The target is a single-stranded DNA-binding protein from Bacteroidota: MNAMKNRVQLIGNAGNDPEVKTLENGKKLAHLTIATNERYTNDKGEKVEQTEWHRVTAWGKTAEIIEKYVVKGKEVAIEGKLTHRSYDDKNGEKKYVTEVVVNEILLLSK

The starting design is a 68-residue minibinder: GPISEAELERLLAEMRRIEEEWFREWFEEIGEPYGAFTEEQRERYMEEWFAENREEMIEFLREPLDQQ

The site lies mostly on the target's β-strands, and the binder covers it with two helices. From helix 1, Met15, Ile18 and Trp22 gather around target Leu29, while Trp26 rests on target Arg55. From helix 2, Tyr45, Trp49 and Glu52 meet target Arg85, and Met57 and Phe60 lie against target Trp59. All structures and binding outcomes described here are computed, not measured. Each variant is built on and compared with the baseline, the best design up to that point.

If Glu32Trp/Glu48Trp is made, the binder is predicted to bind the target worse. In the starting design, Glu32 sits near the like-charged target Asp89, and Glu48 has a backbone hydrogen bond with target Arg85. The variant cannot be placed reliably on the target. Any relief of charge repulsion seems outweighed, though neither tryptophan can be blamed individually.

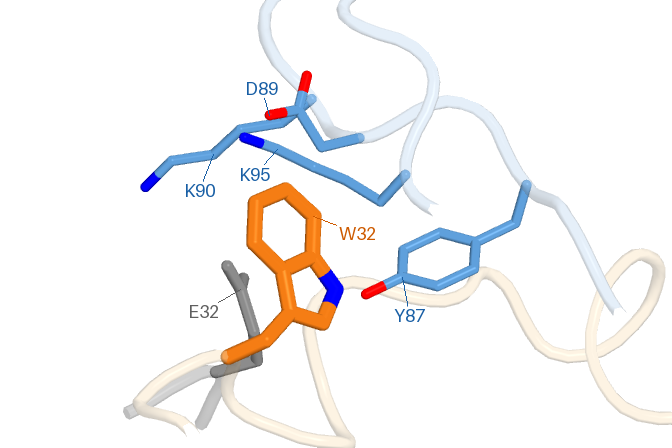
Glu32Trp, with the old side chain in gray, the new one in orange, and target Tyr87, Asp89, Lys90 and Lys95 in blue. Throughout, dashed lines are the polar contacts of just the one model drawn; the text goes by what most predictions agree on, which may be fewer bonds.

According to the prediction, Glu29Met makes the binder better at holding the target. Neither side chain keeps a steady target contact from this helix 1 position, although the distant binder Gln68 now touches target Lys27. The local contacts do not explain the gain. Glu29Met is carried forward into the baseline.

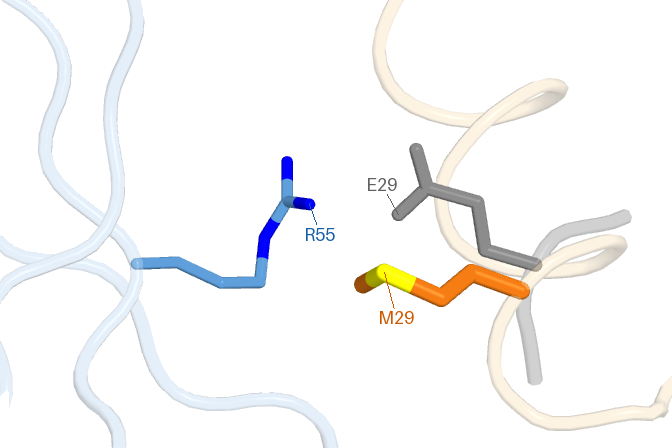
Glu29Met, shown with target Arg55.

For Pro33Arg/Glu56Ala, the computed effect on binding is unfavorable. Pro33, in helix 1, has no lasting contact, whereas Glu56 in helix 2 lies against target Trp59 and forms a salt bridge with target Lys81. The variant has no dependable bound structure. Alanine cannot supply that charge pair, which may contribute, but this variant does not separate the two mutations.

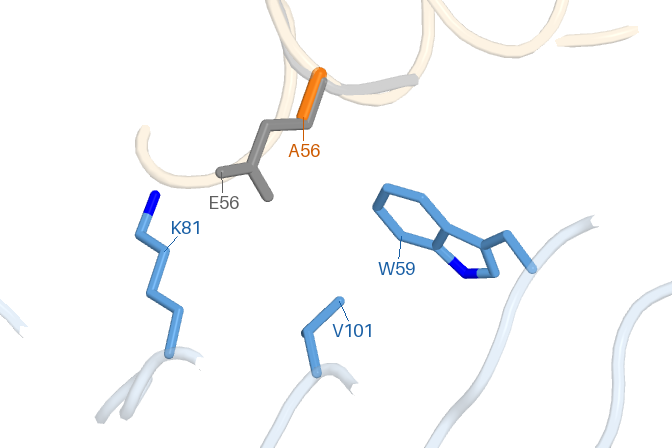
Glu56Ala, shown with target Trp59, Lys81 and Val101.

Applied to the baseline, Phe27Tyr/Glu52Ser is predicted to be detrimental to binding. Phe27 in helix 1 contacts target Tyr87 and Val97, and tyrosine holds on to neither. In helix 2, Ser52 keeps the backbone hydrogen bond with target Lys81 but gives up the glutamate's packing against target Thr83 and its salt bridge with Arg85. Binder Phe23 also leaves target Arg55. Either mutation could account for the decline.

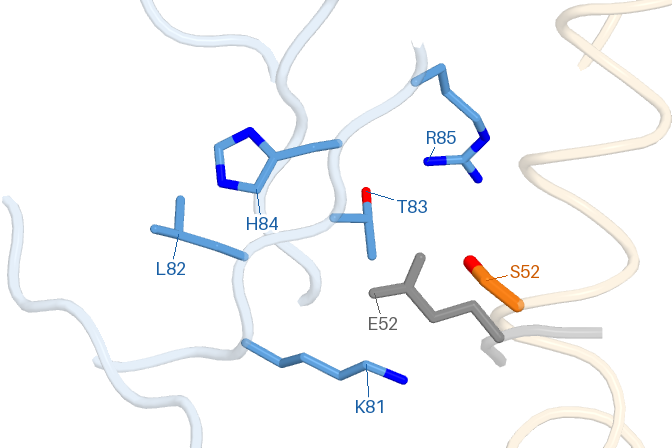
Glu52Ser, shown with target Lys81, Thr83 and Arg85.

Per the model, Leu65Phe probably does little to alter affinity for the target. Leu65, in the binder's C-terminal tail, touches target Lys27, and the larger ring reaches Gly26 as well. Binder Leu61 gains a backbone hydrogen bond with that lysine while Gln68 loses contact with it, so the changes may cancel. The baseline keeps leucine.

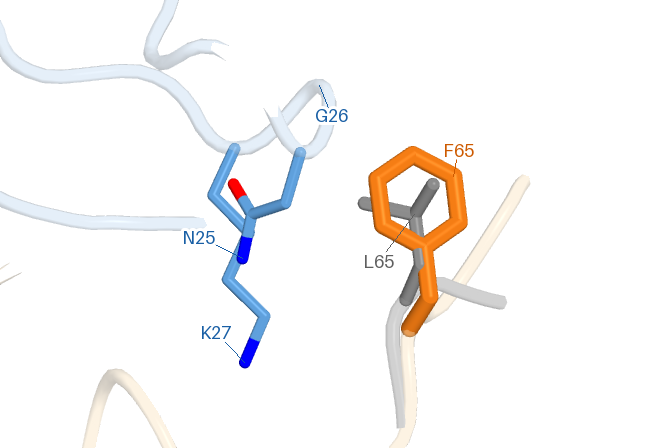
Leu65Phe, shown with target Asn25, Gly26 and Lys27.

With Leu11Lys/Tyr45Phe, the binder is expected to bind far worse. Leu11 in helix 1 leans on the target loop at Glu24 and Asn25, and Tyr45 in helix 2 lies along target Arg85, Ser86 and Tyr87. No trustworthy complex emerges for the variant. The cost could come from putting a charge at a nonpolar position, from removing the tyrosine hydroxyl, or from both.

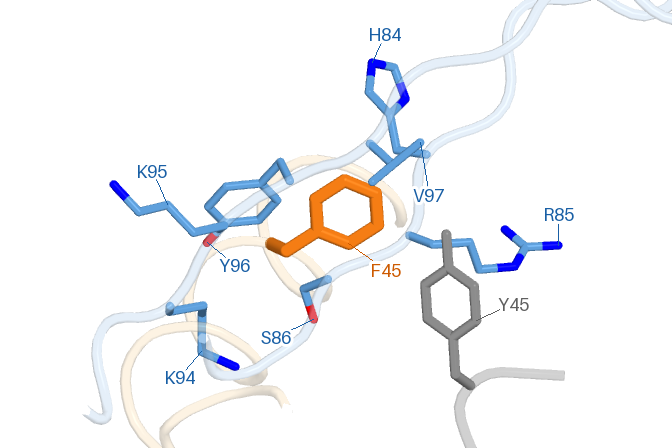
Tyr45Phe, overlaid on the earlier design's pose, with target Arg85, Ser86, Lys95 and Val97.

The prediction is that Glu14Tyr/Phe37Leu leaves the binder far worse at holding the target. Glu14 in helix 1 touches target Leu23 and hydrogen-bonds to the backbone of target Glu24, despite their shared charge. Phe37, in the loop between the helices, meets target Tyr87. The variant's placement is uncertain, so loss of the hydrogen bond or of the aromatic contact is only a possible cause.

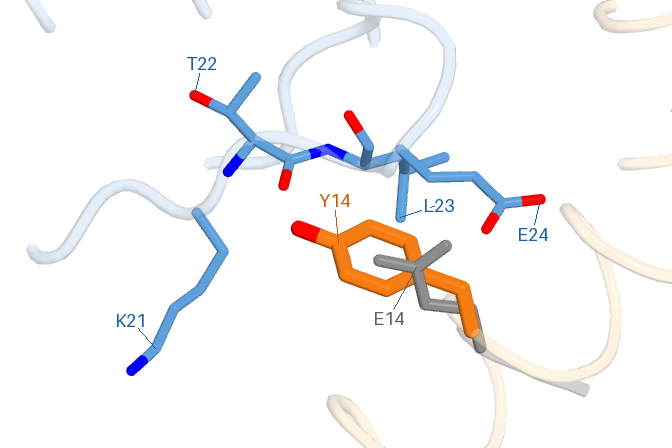
Glu14Tyr, overlaid on the earlier design's pose, with target Lys21, Thr22, Leu23 and Glu24.

Pro33Arg on its own is computed to be unfavorable for binding. Neither proline nor arginine makes a persistent contact with the target here, so the interface offers no explanation. Replacing a helical proline often helps a fold, but this substitution alone brings no advantage and is not kept.

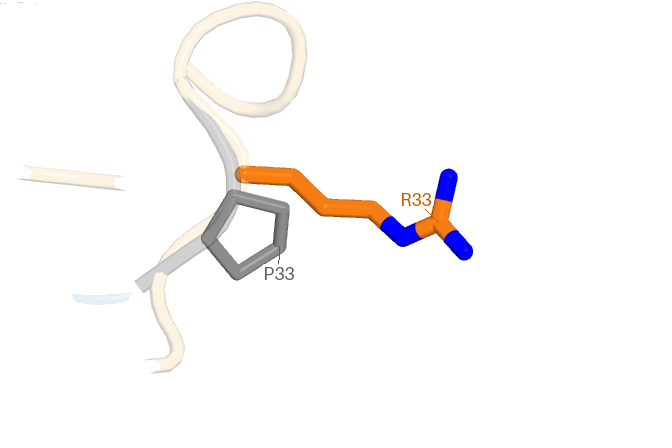
Pro33Arg, with no target residue close enough to be drawn.

In this binder, Pro33Arg/Phe37Met is predicted to be highly beneficial for binding. Met37 preserves the loop's contact with target Tyr87, and Arg33 now lies against target Trp53, as does binder Trp26. Binder Glu19 gains a hydrogen bond to target Thr57, Trp22 reaches target Val20, and Glu32 is no longer close to target Asp89. In exchange, Met15 leaves target Leu23 and Phe27 leaves target Tyr87.

Since Pro33Arg alone fares worse, Met37 makes the difference when arginine is present. Its flexible side chain may let helix 1 settle against target Trp53, whose ring is a good partner for arginine. Whether Met37 would help alone is unknown. Both mutations join Glu29Met in the baseline.

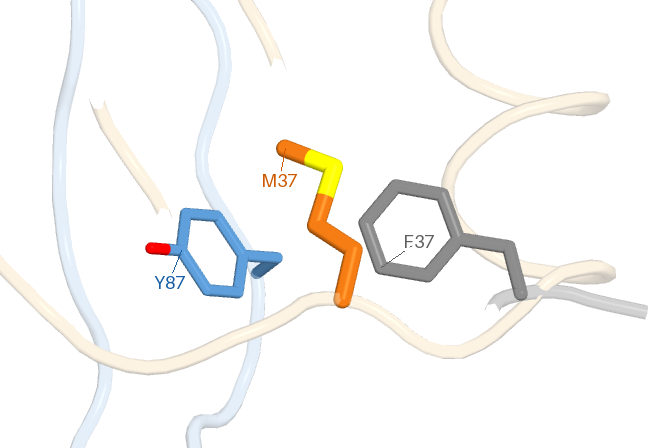
Phe37Met, with the old binder overlaid on the new pose, beside target Tyr87.

Per the model, Arg10Asn probably lowers affinity sharply. In the current baseline, Arg10 in helix 1 forms a salt bridge with Glu24 in the target's loop. Asparagine is shorter and neutral, and the variant has no well-defined position on the target. This suggests that a long, positively charged side chain matters opposite that acidic residue.

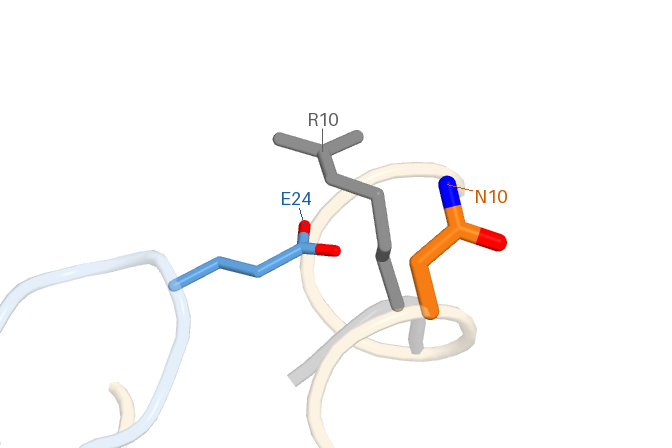
Arg10Asn, shown with target Glu24.

If Tyr45Arg/Gln68Pro is made, predicted binding becomes far worse. Tyr45 now sits against target Arg85, Val97 and Glu99 and hydrogen-bonds to the glutamate, while the terminal Gln68 touches target Lys61. The variant yields no reliable complex. Arginine at 45 would remove the ring and could repel target Arg85, but the proline's share cannot be separated out.

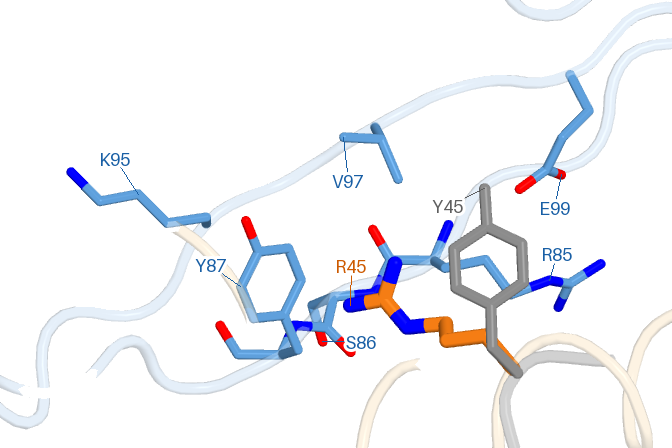
Tyr45Arg, overlaid on the earlier design's pose, with target Arg85, Tyr87, Val97 and Glu99.

According to the prediction, Trp26Phe greatly weakens the binder's hold. From helix 1, Trp26 spans target Thr33, Trp53, His54 and Arg55. Phenylalanine keeps Thr33 and Arg55 and picks up Val97, but no longer reaches Trp53 or His54. Binder Ile30 shifts from target Val97 to Tyr87, Tyr34 also leaves Val97, and Glu48 gains a backbone hydrogen bond with target Arg85. The smaller ring appears unable to cover this broad patch.

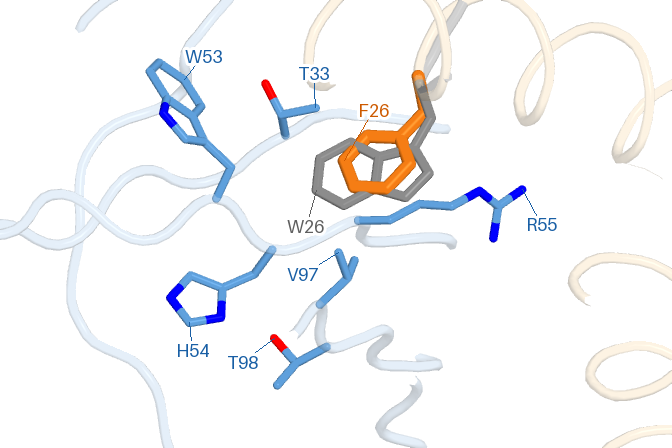
Trp26Phe, shown with target Thr33, Trp53, His54, Arg55 and Val97.

For Glu63Asp, the modelled effect on binding is strongly unfavorable. This tail position keeps its backbone hydrogen bond with target Lys27, but binder Leu61 and Leu65 both lose their contacts with that lysine, and Ile30 parts from target Val97. The shorter side chain may change how the tail lies, although its own contact does not explain so large a drop.

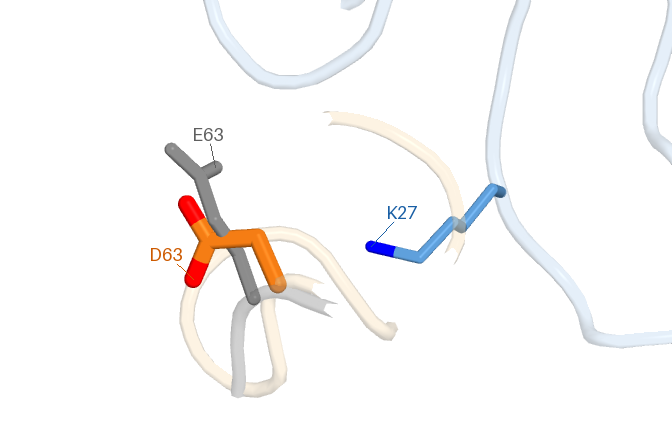
Glu63Asp, shown with target Lys27.

Applied to the baseline, Gln68Trp is predicted to be very detrimental to binding. At the binder's C-terminus, glutamine touches only target Lys61, whereas tryptophan also reaches Lys27 and Gly60. Binder Glu48 adds a backbone hydrogen bond with target Arg85. These gains leave the result unexplained, and they show that more contact need not mean a better design.

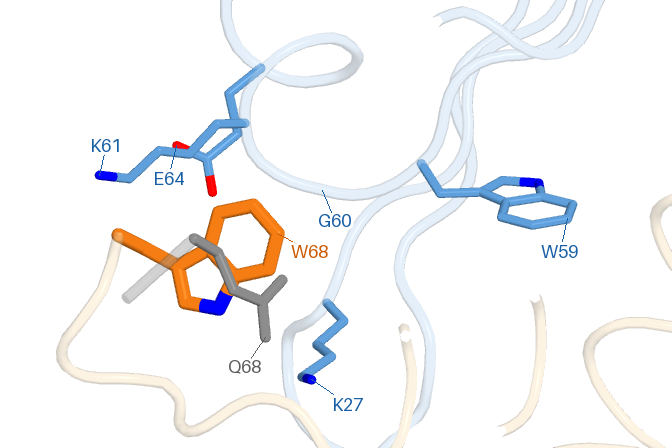
Gln68Trp, shown with target Lys27, Trp59, Gly60 and Lys61.

Per the model, Met57Trp probably causes a large loss of affinity. Met57 in helix 2 rests on target Trp59, which binder Met15, Trp49 and Phe60 also surround. The variant cannot be positioned with confidence. A rigid, bulky indole may not fit a space that a flexible methionine shares with so many neighbors.

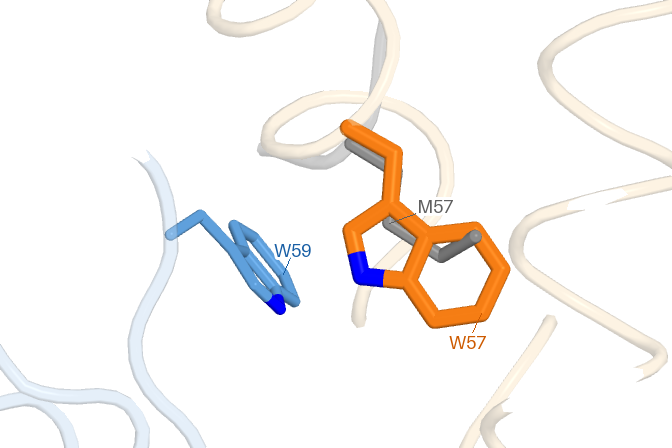
Met57Trp, overlaid on the earlier design's pose, with target Trp59.

With Arg33Ile/Trp49Gln, the binder is expected to bind far worse. Arg33 contacts target Trp53, and Trp49 in helix 2 now covers target Thr57, Trp59 and Glu99. No convincing bound arrangement is found for the variant. Isoleucine lacks the arginine's reach and charge, and glutamine lacks the tryptophan's broad face, so either could be responsible.

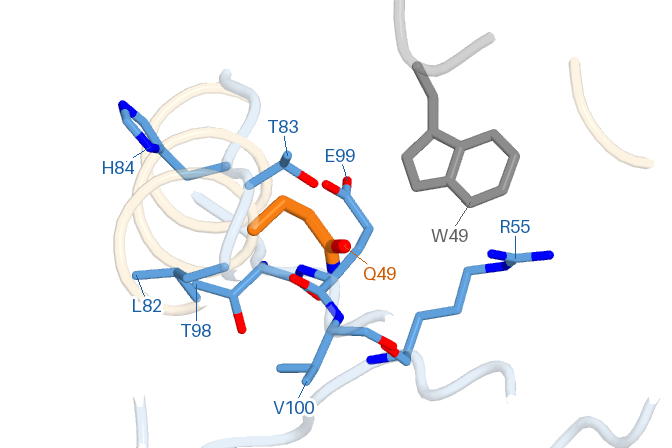
Trp49Gln, overlaid on the earlier design's pose, with target Arg55, Thr83 and Glu99.

The prediction is that Glu19Leu makes the binder worse at holding the target. The binder's Glu19, in helix 1, forms a salt bridge with target Arg55 and hydrogen bonds to Thr57 and Trp59, whereas leucine only grazes Thr57. Binder Trp26 also loses target Thr33, Trp53 and His54. New contacts from Ile30 and Gln41 to target Tyr87, and from Glu48 to target Arg85, do not compensate. This spot appears to prefer a carboxylate to a hydrocarbon.

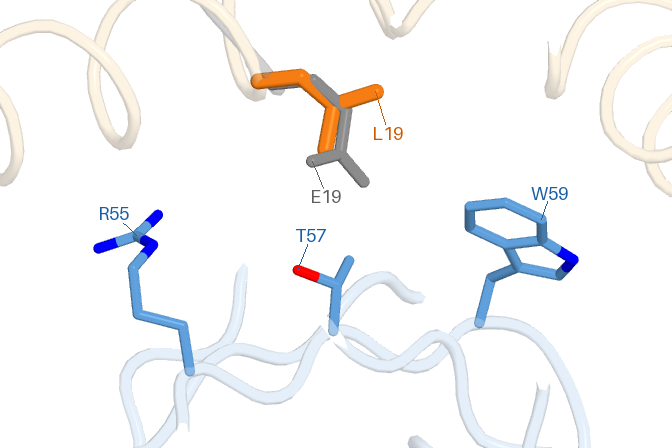
Glu19Leu, shown with target Arg55, Thr57 and Trp59.

The best design overall carries Glu29Met/Pro33Arg/Phe37Met and is predicted to bind far better than the starting design: GPISEAELERLLAEMRRIEEEWFREWFEMIGERYGAMTEEQRERYMEEWFAENREEMIEFLREPLDQQ

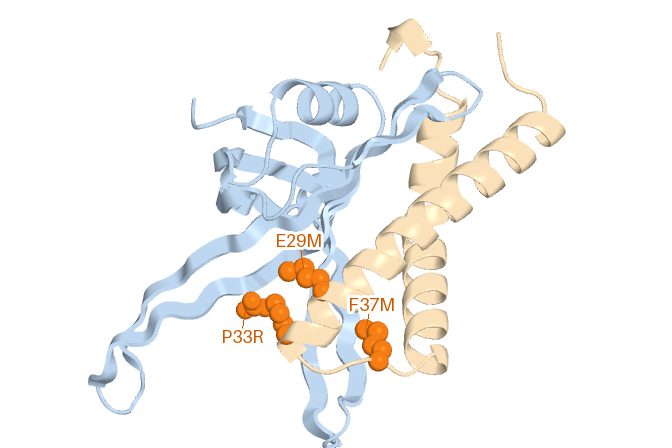
The whole final complex, with the target in pale blue, the binder in pale orange, and the side chains of Glu29Met/Pro33Arg/Phe37Met as orange spheres.

The predictions favor a binder that covers the target's Trp53 and Trp59. Around Trp53, that means a full-sized tryptophan at binder position 26, along with Met29, which reaches target Thr33 and Trp53 in the final complex. Arg33 belongs here too, but it is favored only in the company of Met37, which sits on target Tyr87. Around Trp59, methionine is preferred to tryptophan at 57, within a cluster that includes binder Met15, Trp49 and Phe60. Binder Trp22 adds broad coverage around target Leu29, though no variant tests it.

The predictions also favor matched charges, with arginine at binder position 10 facing target Glu24 and glutamate at 19 facing target Arg55. Glutamates at 52 and 56, opposite target Arg85 and Lys81, and tyrosine at 45, opposite target Glu99, look worth keeping, although the evidence comes from paired mutations. The changes to avoid are shrinking Trp26, enlarging Met57 and removing those salt bridges. The tail also needs care, since it tolerates phenylalanine at 65, while aspartate at 63 or tryptophan at 68 carries a large predicted cost.